Client: What is the target, and where is its site?

Consultant: It is a glyoxalase from an Anaerolineae bacterium, possibly just one domain. The site spans two helices and nearby loops. The structures and binding outcomes here are all predictions and may be mistaken.

Client: The target sequence is: MFISGVHHIQLTAPPGCEPDARAFYIGLLGLDEIPKPRSLQDRGGVWFRTGNCDLHISPRENDTPPGTNWHVALRVKNAEALRRKLQEAGARIDPAPEIPGWKRFFGYDPFGNKLEFLEIA

The starting nanobody, numbered sequentially rather than by an antibody scheme, is: QVQLVESGGGLVQPRGSLRLSCAASGFDFSEAAMSWYRQAPGKEREMVSTIFSSGRFINYSDSVKGRFTISRDNAKNTVYLHMNSLKPEDTAVYYCNALYGYLSPWGQGTQVTVSS

Predicted starting complex, target first:
């Protein structure tokens, strides 16, 4: 088998995004920042650890409209507590269609990237 | 030494206006997301508004949308809350909060009282 897993996900954001990415992904979601390789330090962006897969926020001149159905799904330990935390911080939250045995919702980062948050019991 | 200091609170009549200020020091204000929260007696603290570092991303709670405006002046390290059309329900202690990497400092709060 040639494919052994997903290594990381990259999302894009406007140039200068790094402080806003840290405010959201560290401050609200509680992720840890991980260092970029030295060879990529000049490229901008910020990398986060999400457990078994890393998440990269990469600056791009943004000509792609936000609000597509593209999204990353993040496994969470307590979906309702996170939903309340994000809602209380003013993040956009959308309900998700019900899947039996799953607690889930959609949220958005400051750049308009759609995220699914899900807890499977 | 990280510090947030709110000012501009006071007593105001219904339908009146106030401007709150929060002066920040001890961190790079231009890289922080800044928020106003409020807490009325006997209630949980609630978000009022958030402005991200670029100024392009702004959130308001539904209860204040259209009446309050958040802004920031990075040259003065200050975030503002312009409150118009004030109601008795807006009576609360208003707190400034920053999100700056792992730091999430709070101010001590400023009282806003809207008389009936």
């Amino acid at each position: 088998m040639f494919i052994s897993g997903v290594h990381h996900i990259q999302l894009t954001a406007p140039p200068g995004c790094e402080p806003d990415a840290r405010a959201f992904y560290i401050g609200l979601l509680g992720l840890d920042e991980i260092p970029k390789p030295r060879s990529l330090q000049d490229r901008g962006g910020v990398w986060f650890r999400t457990g078994n897969c890393d998440l990269h926020i990469s600056p791009r001149e943004n000509d792609t409209p936000p609000g597509t159905n593209w999204h990353v799904a993040l496994r969470v330990k307590n979906a309702e507590a996170l939903r309340r935390k994000l809602q209380e911080a003013g993040a956009r939250i959308d309900p998700a269609p019900e899947i039996p045995g799953w607690k889930r919702f959609f949220g958005y980062d400051p750049f308009g990237n759609k995220l699914e948050f899900l807890e499977i019991a | 030494q990280v510090q947030l200091v709110e000012s501009g609170g006071g007593l105001v009549q219904p339908r009146g206006s106030l401007r709150l200020s929060c002066a920040a020091s001890g961190f790079d204000f231009s890289e922080a997301a800044m928020s106003w929260y409020r807490q009325a007696p006997g209630k949980e603290r609630e978000m009022v508004s958030t402005i991200f570092s670029s100024g392009r991303f702004i959130n308001y709670s539904d209860s204040v949308k259209g009446r309050f405006t958040i802004s920031r002046d990075n040259a003065k390290n200050t975030v503002y809350l312009h409150m118009n059309s004030l109601k008795p329900e807006d009576t609360a202690v208003y707190y400034c909060n920053a999100l700056y990497g792992y730091l999430s400092p709070w101010g001590q709060g400023t009282q806003v009282t809207v008389s009936s």

How does it sit?

Consultant: Its CDR2 loop meets target Asp20, Gly90, Pro110 and Phe111, while CDR3 lies against target Ala23, Ile26 and Leu28. This is our first working design, the best so far, against which a mutant is compared.

Client: What happens with S53I and G101R?

Consultant: That mutant ranks lower. In CDR2, binder Ser53 hydrogen-bonds to target Asp20, and isoleucine lacks its hydroxyl. In CDR3, Gly101 only grazes target Ile26 and Gly27. The mutant has no reliable placement, so either edit could be responsible.

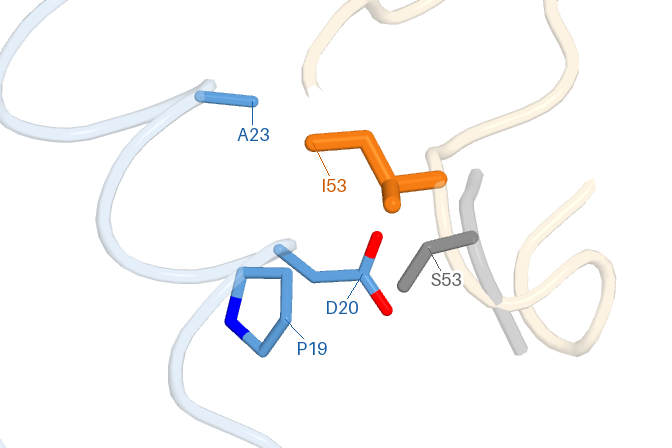
S53I near target Pro19, Asp20 and Ala23, with the old side chain gray, the new one orange and target residues blue. Throughout, dashed lines are the polar contacts of just the one model drawn; the text goes by what most predictions agree on, which may be fewer bonds.

Client: And F57L with Y102L?

Consultant: It ranks lower. Binder Phe57, in CDR2, rests against target Pro110 and Phe111, and Tyr102, in CDR3, against target Ile26. Leucine is hydrophobic but has no flat ring, which may matter at either position. How the mutant sits is uncertain.

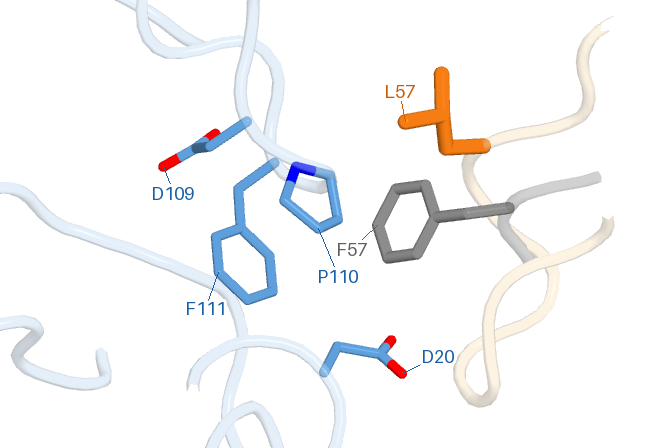
F57L beside target Asp20, Pro110 and Phe111.

Client: What about E31D and N59Y?

Consultant: This pair ranks far higher and becomes the working design. In CDR1, the shorter Asp31 still touches target Pro19. In CDR2, Tyr59 gives up asparagine's hydrogen bond to the target's Gly90 backbone and lies across Gly90 and Ala91. These modest changes don't clearly explain so large a gain.

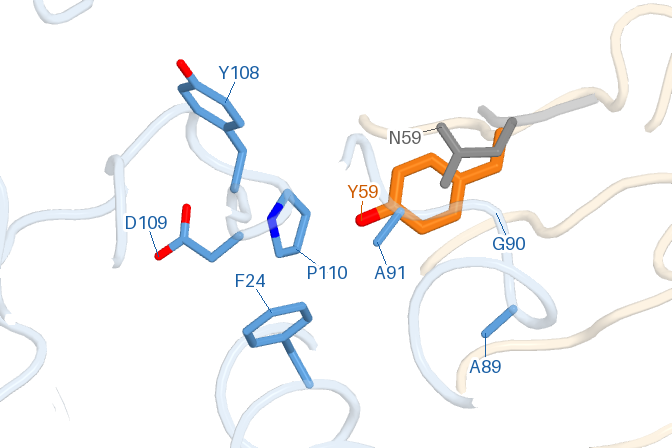
N59Y near target Ala89, Gly90 and Ala91.

Client: Next, Y59N with L99W?

Consultant: The mutant ranks higher, and both edits carry forward. Binder Asn59 recovers its bond to target Gly90. In CDR3, Leu99 touches target Gly27 and Leu28, whereas tryptophan spans Leu28, Lys85, Glu88 and Ala89, plausibly bridging the helices with its broad ring.

Elsewhere, binder Thr50 and Ser53 gain hydrogen bonds to the target backbone at Ala89 and Pro19 respectively, and Phe52 reaches target Phe24. Binder Glu44 no longer sits near the like-charged target Glu88, though Asp31 and Met47 lose some packing. Neither edit can take sole credit.

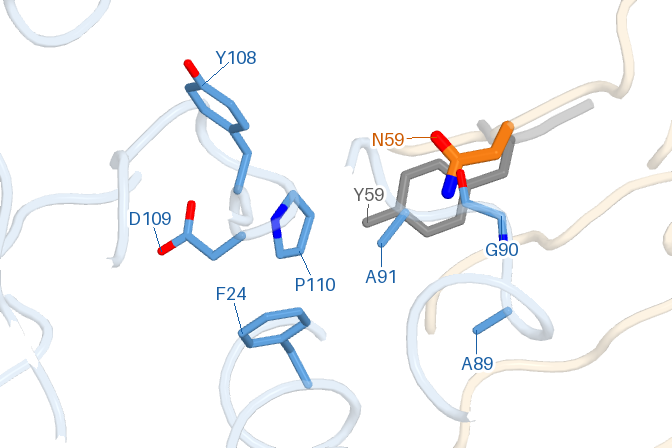
Y59N near target Ala89, Gly90 and Ala91.

Client: How do S53N and F57L fare?

Consultant: They rank far lower, with no dependable pose. Binder Ser53 fits against target Pro19 and Asp20, hydrogen-bonding to both, and Phe57 now touches target Pro14, Cys17, Asp20, Pro110 and Phe111. Asparagine may fit less well, or leucine may cover too little.

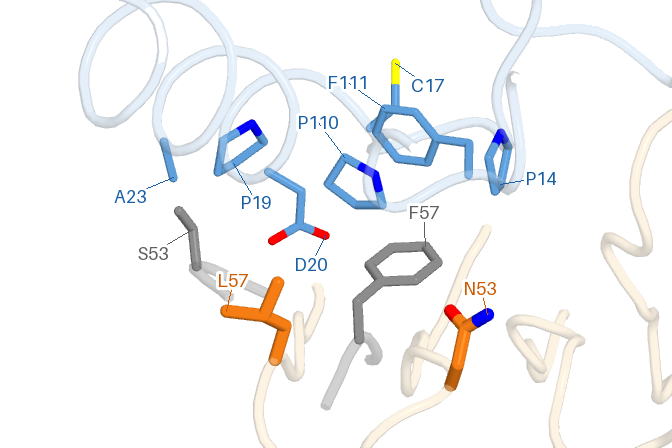
F57L and S53N among target Pro14, Pro19, Asp20 and Phe111.

Client: D31E together with R56G?

Consultant: The ranking is far lower. Binder Asp31 only brushes target Pro19, Arg22 and Ala23, while Arg56, in CDR2, hydrogen-bonds to the target's Pro15 backbone. Glycine removes that side chain and may loosen the loop. But glutamate also undoes part of an earlier gain, and the uncertain pose cannot separate them.

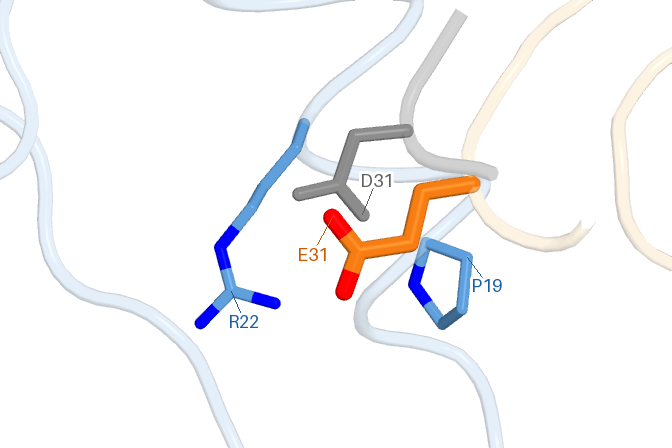
D31E beside target Pro19 and Arg22.

Client: Suppose we pair S53F with F57L?

Consultant: That ranks far lower, without a trustworthy placement. Phenylalanine puts a bulky ring where binder Ser53 nestles against target Pro19 and Asp20, so crowding is plausible. Losing the Phe57 ring could contribute too.

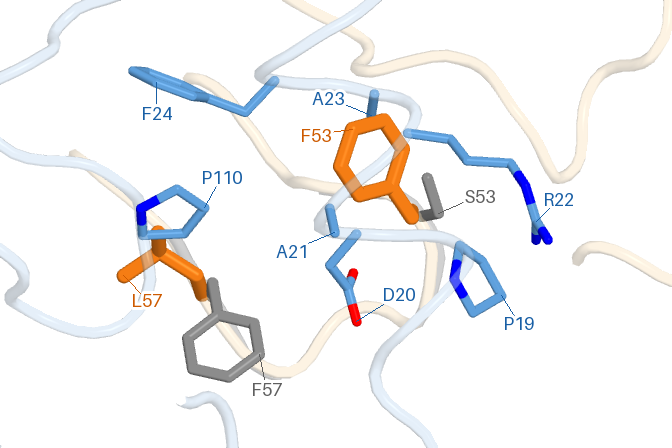
S53F and F57L laid onto the earlier design's pose, near target Pro19, Asp20 and Pro110.

Client: What of Y100R and G101R?

Consultant: This mutant ranks higher and takes over as the working design. Binder Gly101 makes backbone hydrogen bonds to target Gly27 and Lys85. Arginine instead bonds to the target backbone at Gly30 and Leu31 and forms a salt bridge with Asp32, a good use of its long, positive side chain.

Arg100, like the tyrosine before it, only skims the target, and binder Met47 loses contact with target Gly90. Arg101 looks the likelier contributor, although it isn't isolated.

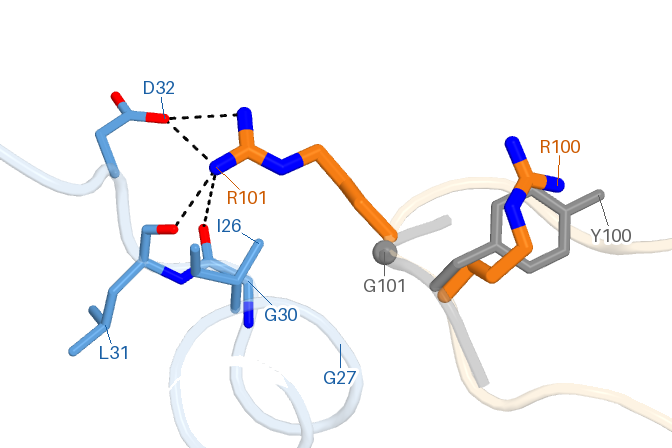
G101R and Y100R near target Gly27, Gly30, Leu31 and Asp32.

Client: And T50G with R100G?

Consultant: Far lower in rank, and its position is unresolved. Binder Thr50, in CDR2, hydrogen-bonds to the target's Ala89 backbone, and glycine has no hydroxyl to offer. Arg100 only brushes target Gly27 and Lys85, but glycine there could make CDR3 floppier.

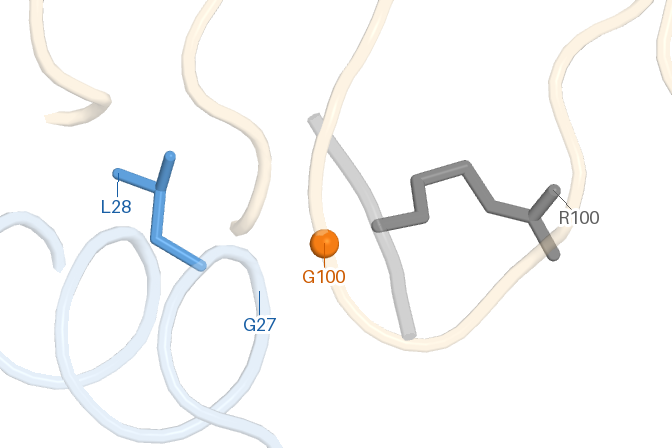
R100G laid onto the earlier design's pose, beside target Gly27 and Leu28.

Client: How about W99L and R101G?

Consultant: These reversions rank lower. Binder Leu99 keeps target Leu28 and Ala89 but no longer reaches Lys85 or Glu88. Gly101 regains its backbone bonds while giving up arginine's contacts with target Gly30, Leu31 and Asp32. Binder Met47 recovers target Gly90, and binder Asp31 loses target Arg22. This supports the two larger side chains jointly.

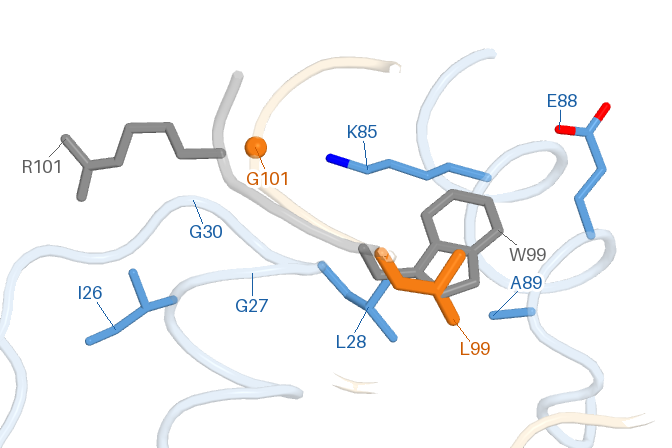
W99L and R101G near target Gly27, Leu28, Lys85 and Glu88.

Client: What do S54N and F57L give?

Consultant: A mutant that ranks far lower and has no convincing pose. Binder Ser54, in CDR2, hydrogen-bonds to target Asp20 through both backbone and side chain. Asparagine can donate bonds too, but perhaps not at the same distance. The missing Phe57 ring again clouds the cause.

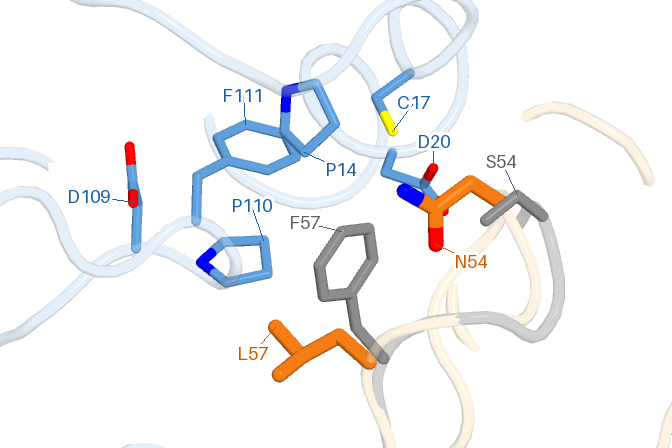
F57L and S54N laid onto the earlier design's pose, near target Asp20, Pro110 and Phe111.

Client: F52I plus R100Y?

Consultant: It ranks far lower, with its placement in doubt. Binder Phe52, in CDR2, lies against target Asp20, Ala23, Phe24 and Pro110, a surface that branched isoleucine may fill poorly. Position 100 makes little contact and held tyrosine in earlier working designs, so I suspect F52I more.

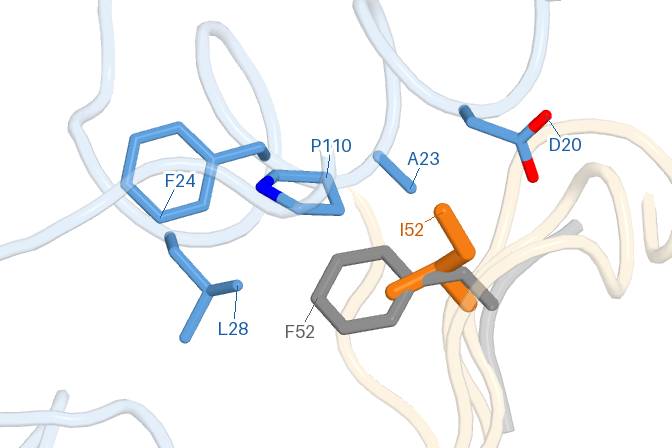
F52I laid onto the earlier design's pose, among target Ala23, Phe24 and Pro110.

Client: Then S54Y and W99Q?

Consultant: Together they rank far lower. Tyrosine replaces the compact binder serine that bonds to target Asp20, and polar glutamine replaces the ring spread over target Leu28, Lys85, Glu88 and Ala89. Both could hurt, but there is no reliable pose to show how.

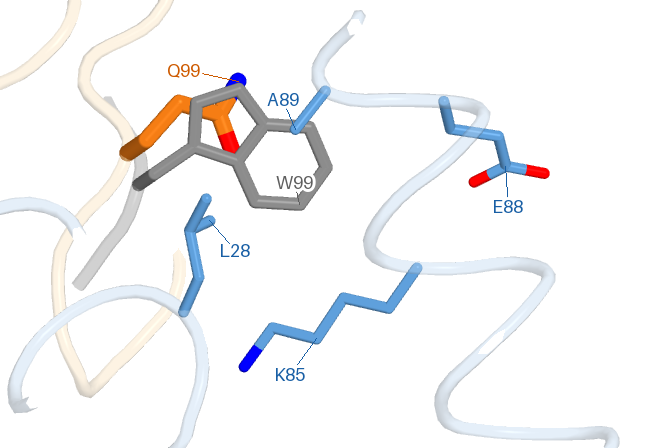
W99Q beside target Leu28, Lys85, Glu88 and Ala89.

Client: Where does S53Y with F57L land?

Consultant: It ranks far lower and cannot be placed with confidence. Tyrosine has a hydroxyl, but carries it much farther out than binder Ser53 does, and may crowd target Pro19 and Asp20. Leucine at 57 also removes the ring against target Phe111.

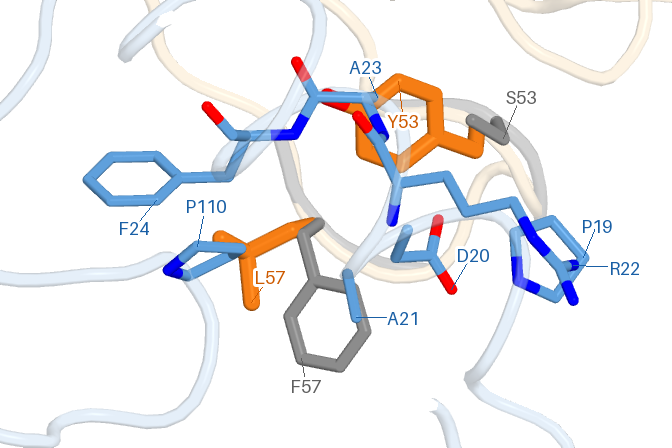
S53Y and F57L laid onto the earlier design's pose, near target Pro19, Asp20 and Pro110.

Client: What about S30W and S53V?

Consultant: The mutant ranks about level, so the working design stays. In CDR1, Trp30 grazes target Pro19, much as serine does. Binder Val53 loses the hydrogen bond to Pro19 but still touches it and keeps its backbone bond to target Asp20. Binder Asp31 loses target Arg22. The hydroxyl at 53 seems dispensable here, so small size may matter more.

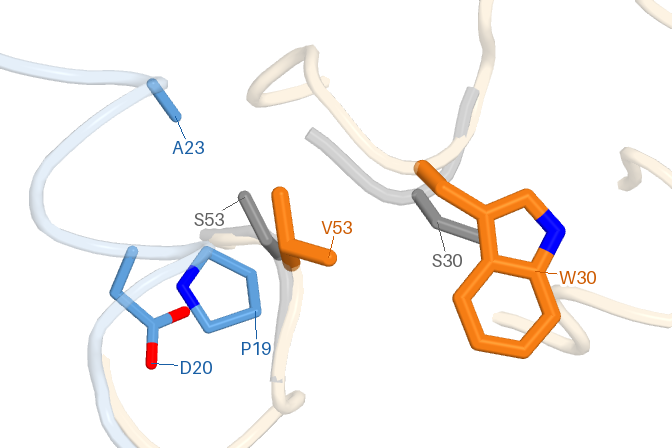
S53V and S30W near target Pro19, Asp20 and Ala23.

Client: And F52K with N59G?

Consultant: That pair ranks far lower, with no credible placement. Lysine brings a charge to the largely nonpolar patch that binder Phe52 covers around target Ala23, Phe24 and Pro110. Glycine removes the Asn59 side chain that meets target Gly90. Their shares are unknown.

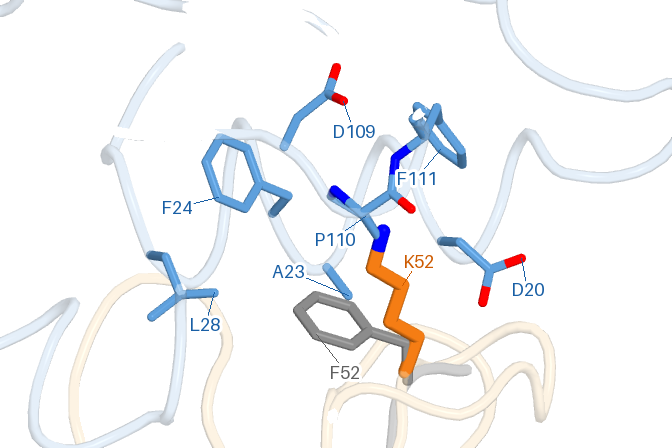
F52K laid onto the earlier design's pose, among target Ala23, Phe24 and Pro110.

Client: Which design is best overall?

Consultant: The one carrying E31D, L99W, Y100R and G101R. It ranks far higher than the start, and its predicted interface is confident. Its sequence is: QVQLVESGGGLVQPRGSLRLSCAASGFDFSDAAMSWYRQAPGKEREMVSTIFSSGRFINYSDSVKGRFTISRDNAKNTVYLHMNSLKPEDTAVYYCNAWRRYLSPWGQGTQVTVSS

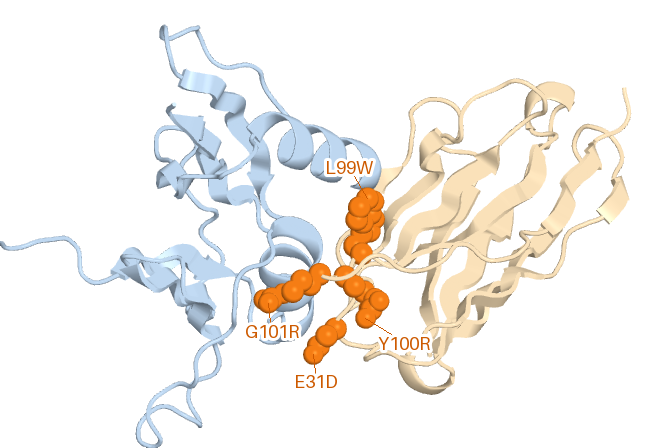
The whole final complex, with the target pale blue, the binder pale orange and side chains that differ from the start as orange spheres.

Client: So what does this target want from a binder?

Consultant: The predictions favor aromatic rings at binder positions 52 and 57, over the patch around target Phe24, Pro110 and Phe111. They favor small residues at 53 and 54, bonding to target Asp20, with valine tolerated at 53. In CDR3, they favor tryptophan at 99 between the helices and arginine at 101 reaching target Asp32.

Around these, binder Tyr37, Thr50, Arg56 and Asn59 hydrogen-bond to the target backbone at Glu88, Ala89, Pro15 and Gly90 respectively, though tyrosine is also workable at 59. Binder Asp31 touches target Arg22, while positions 30 and 100 contribute little direct contact.

The predictions argue against bulk at 53 or 54, losing the rings at 52, 57 or 99, and glycine in place of hydrogen-bonding side chains. Every mutant with F57L ranks lower, but all edits come in pairs, so each single-position preference remains an inference.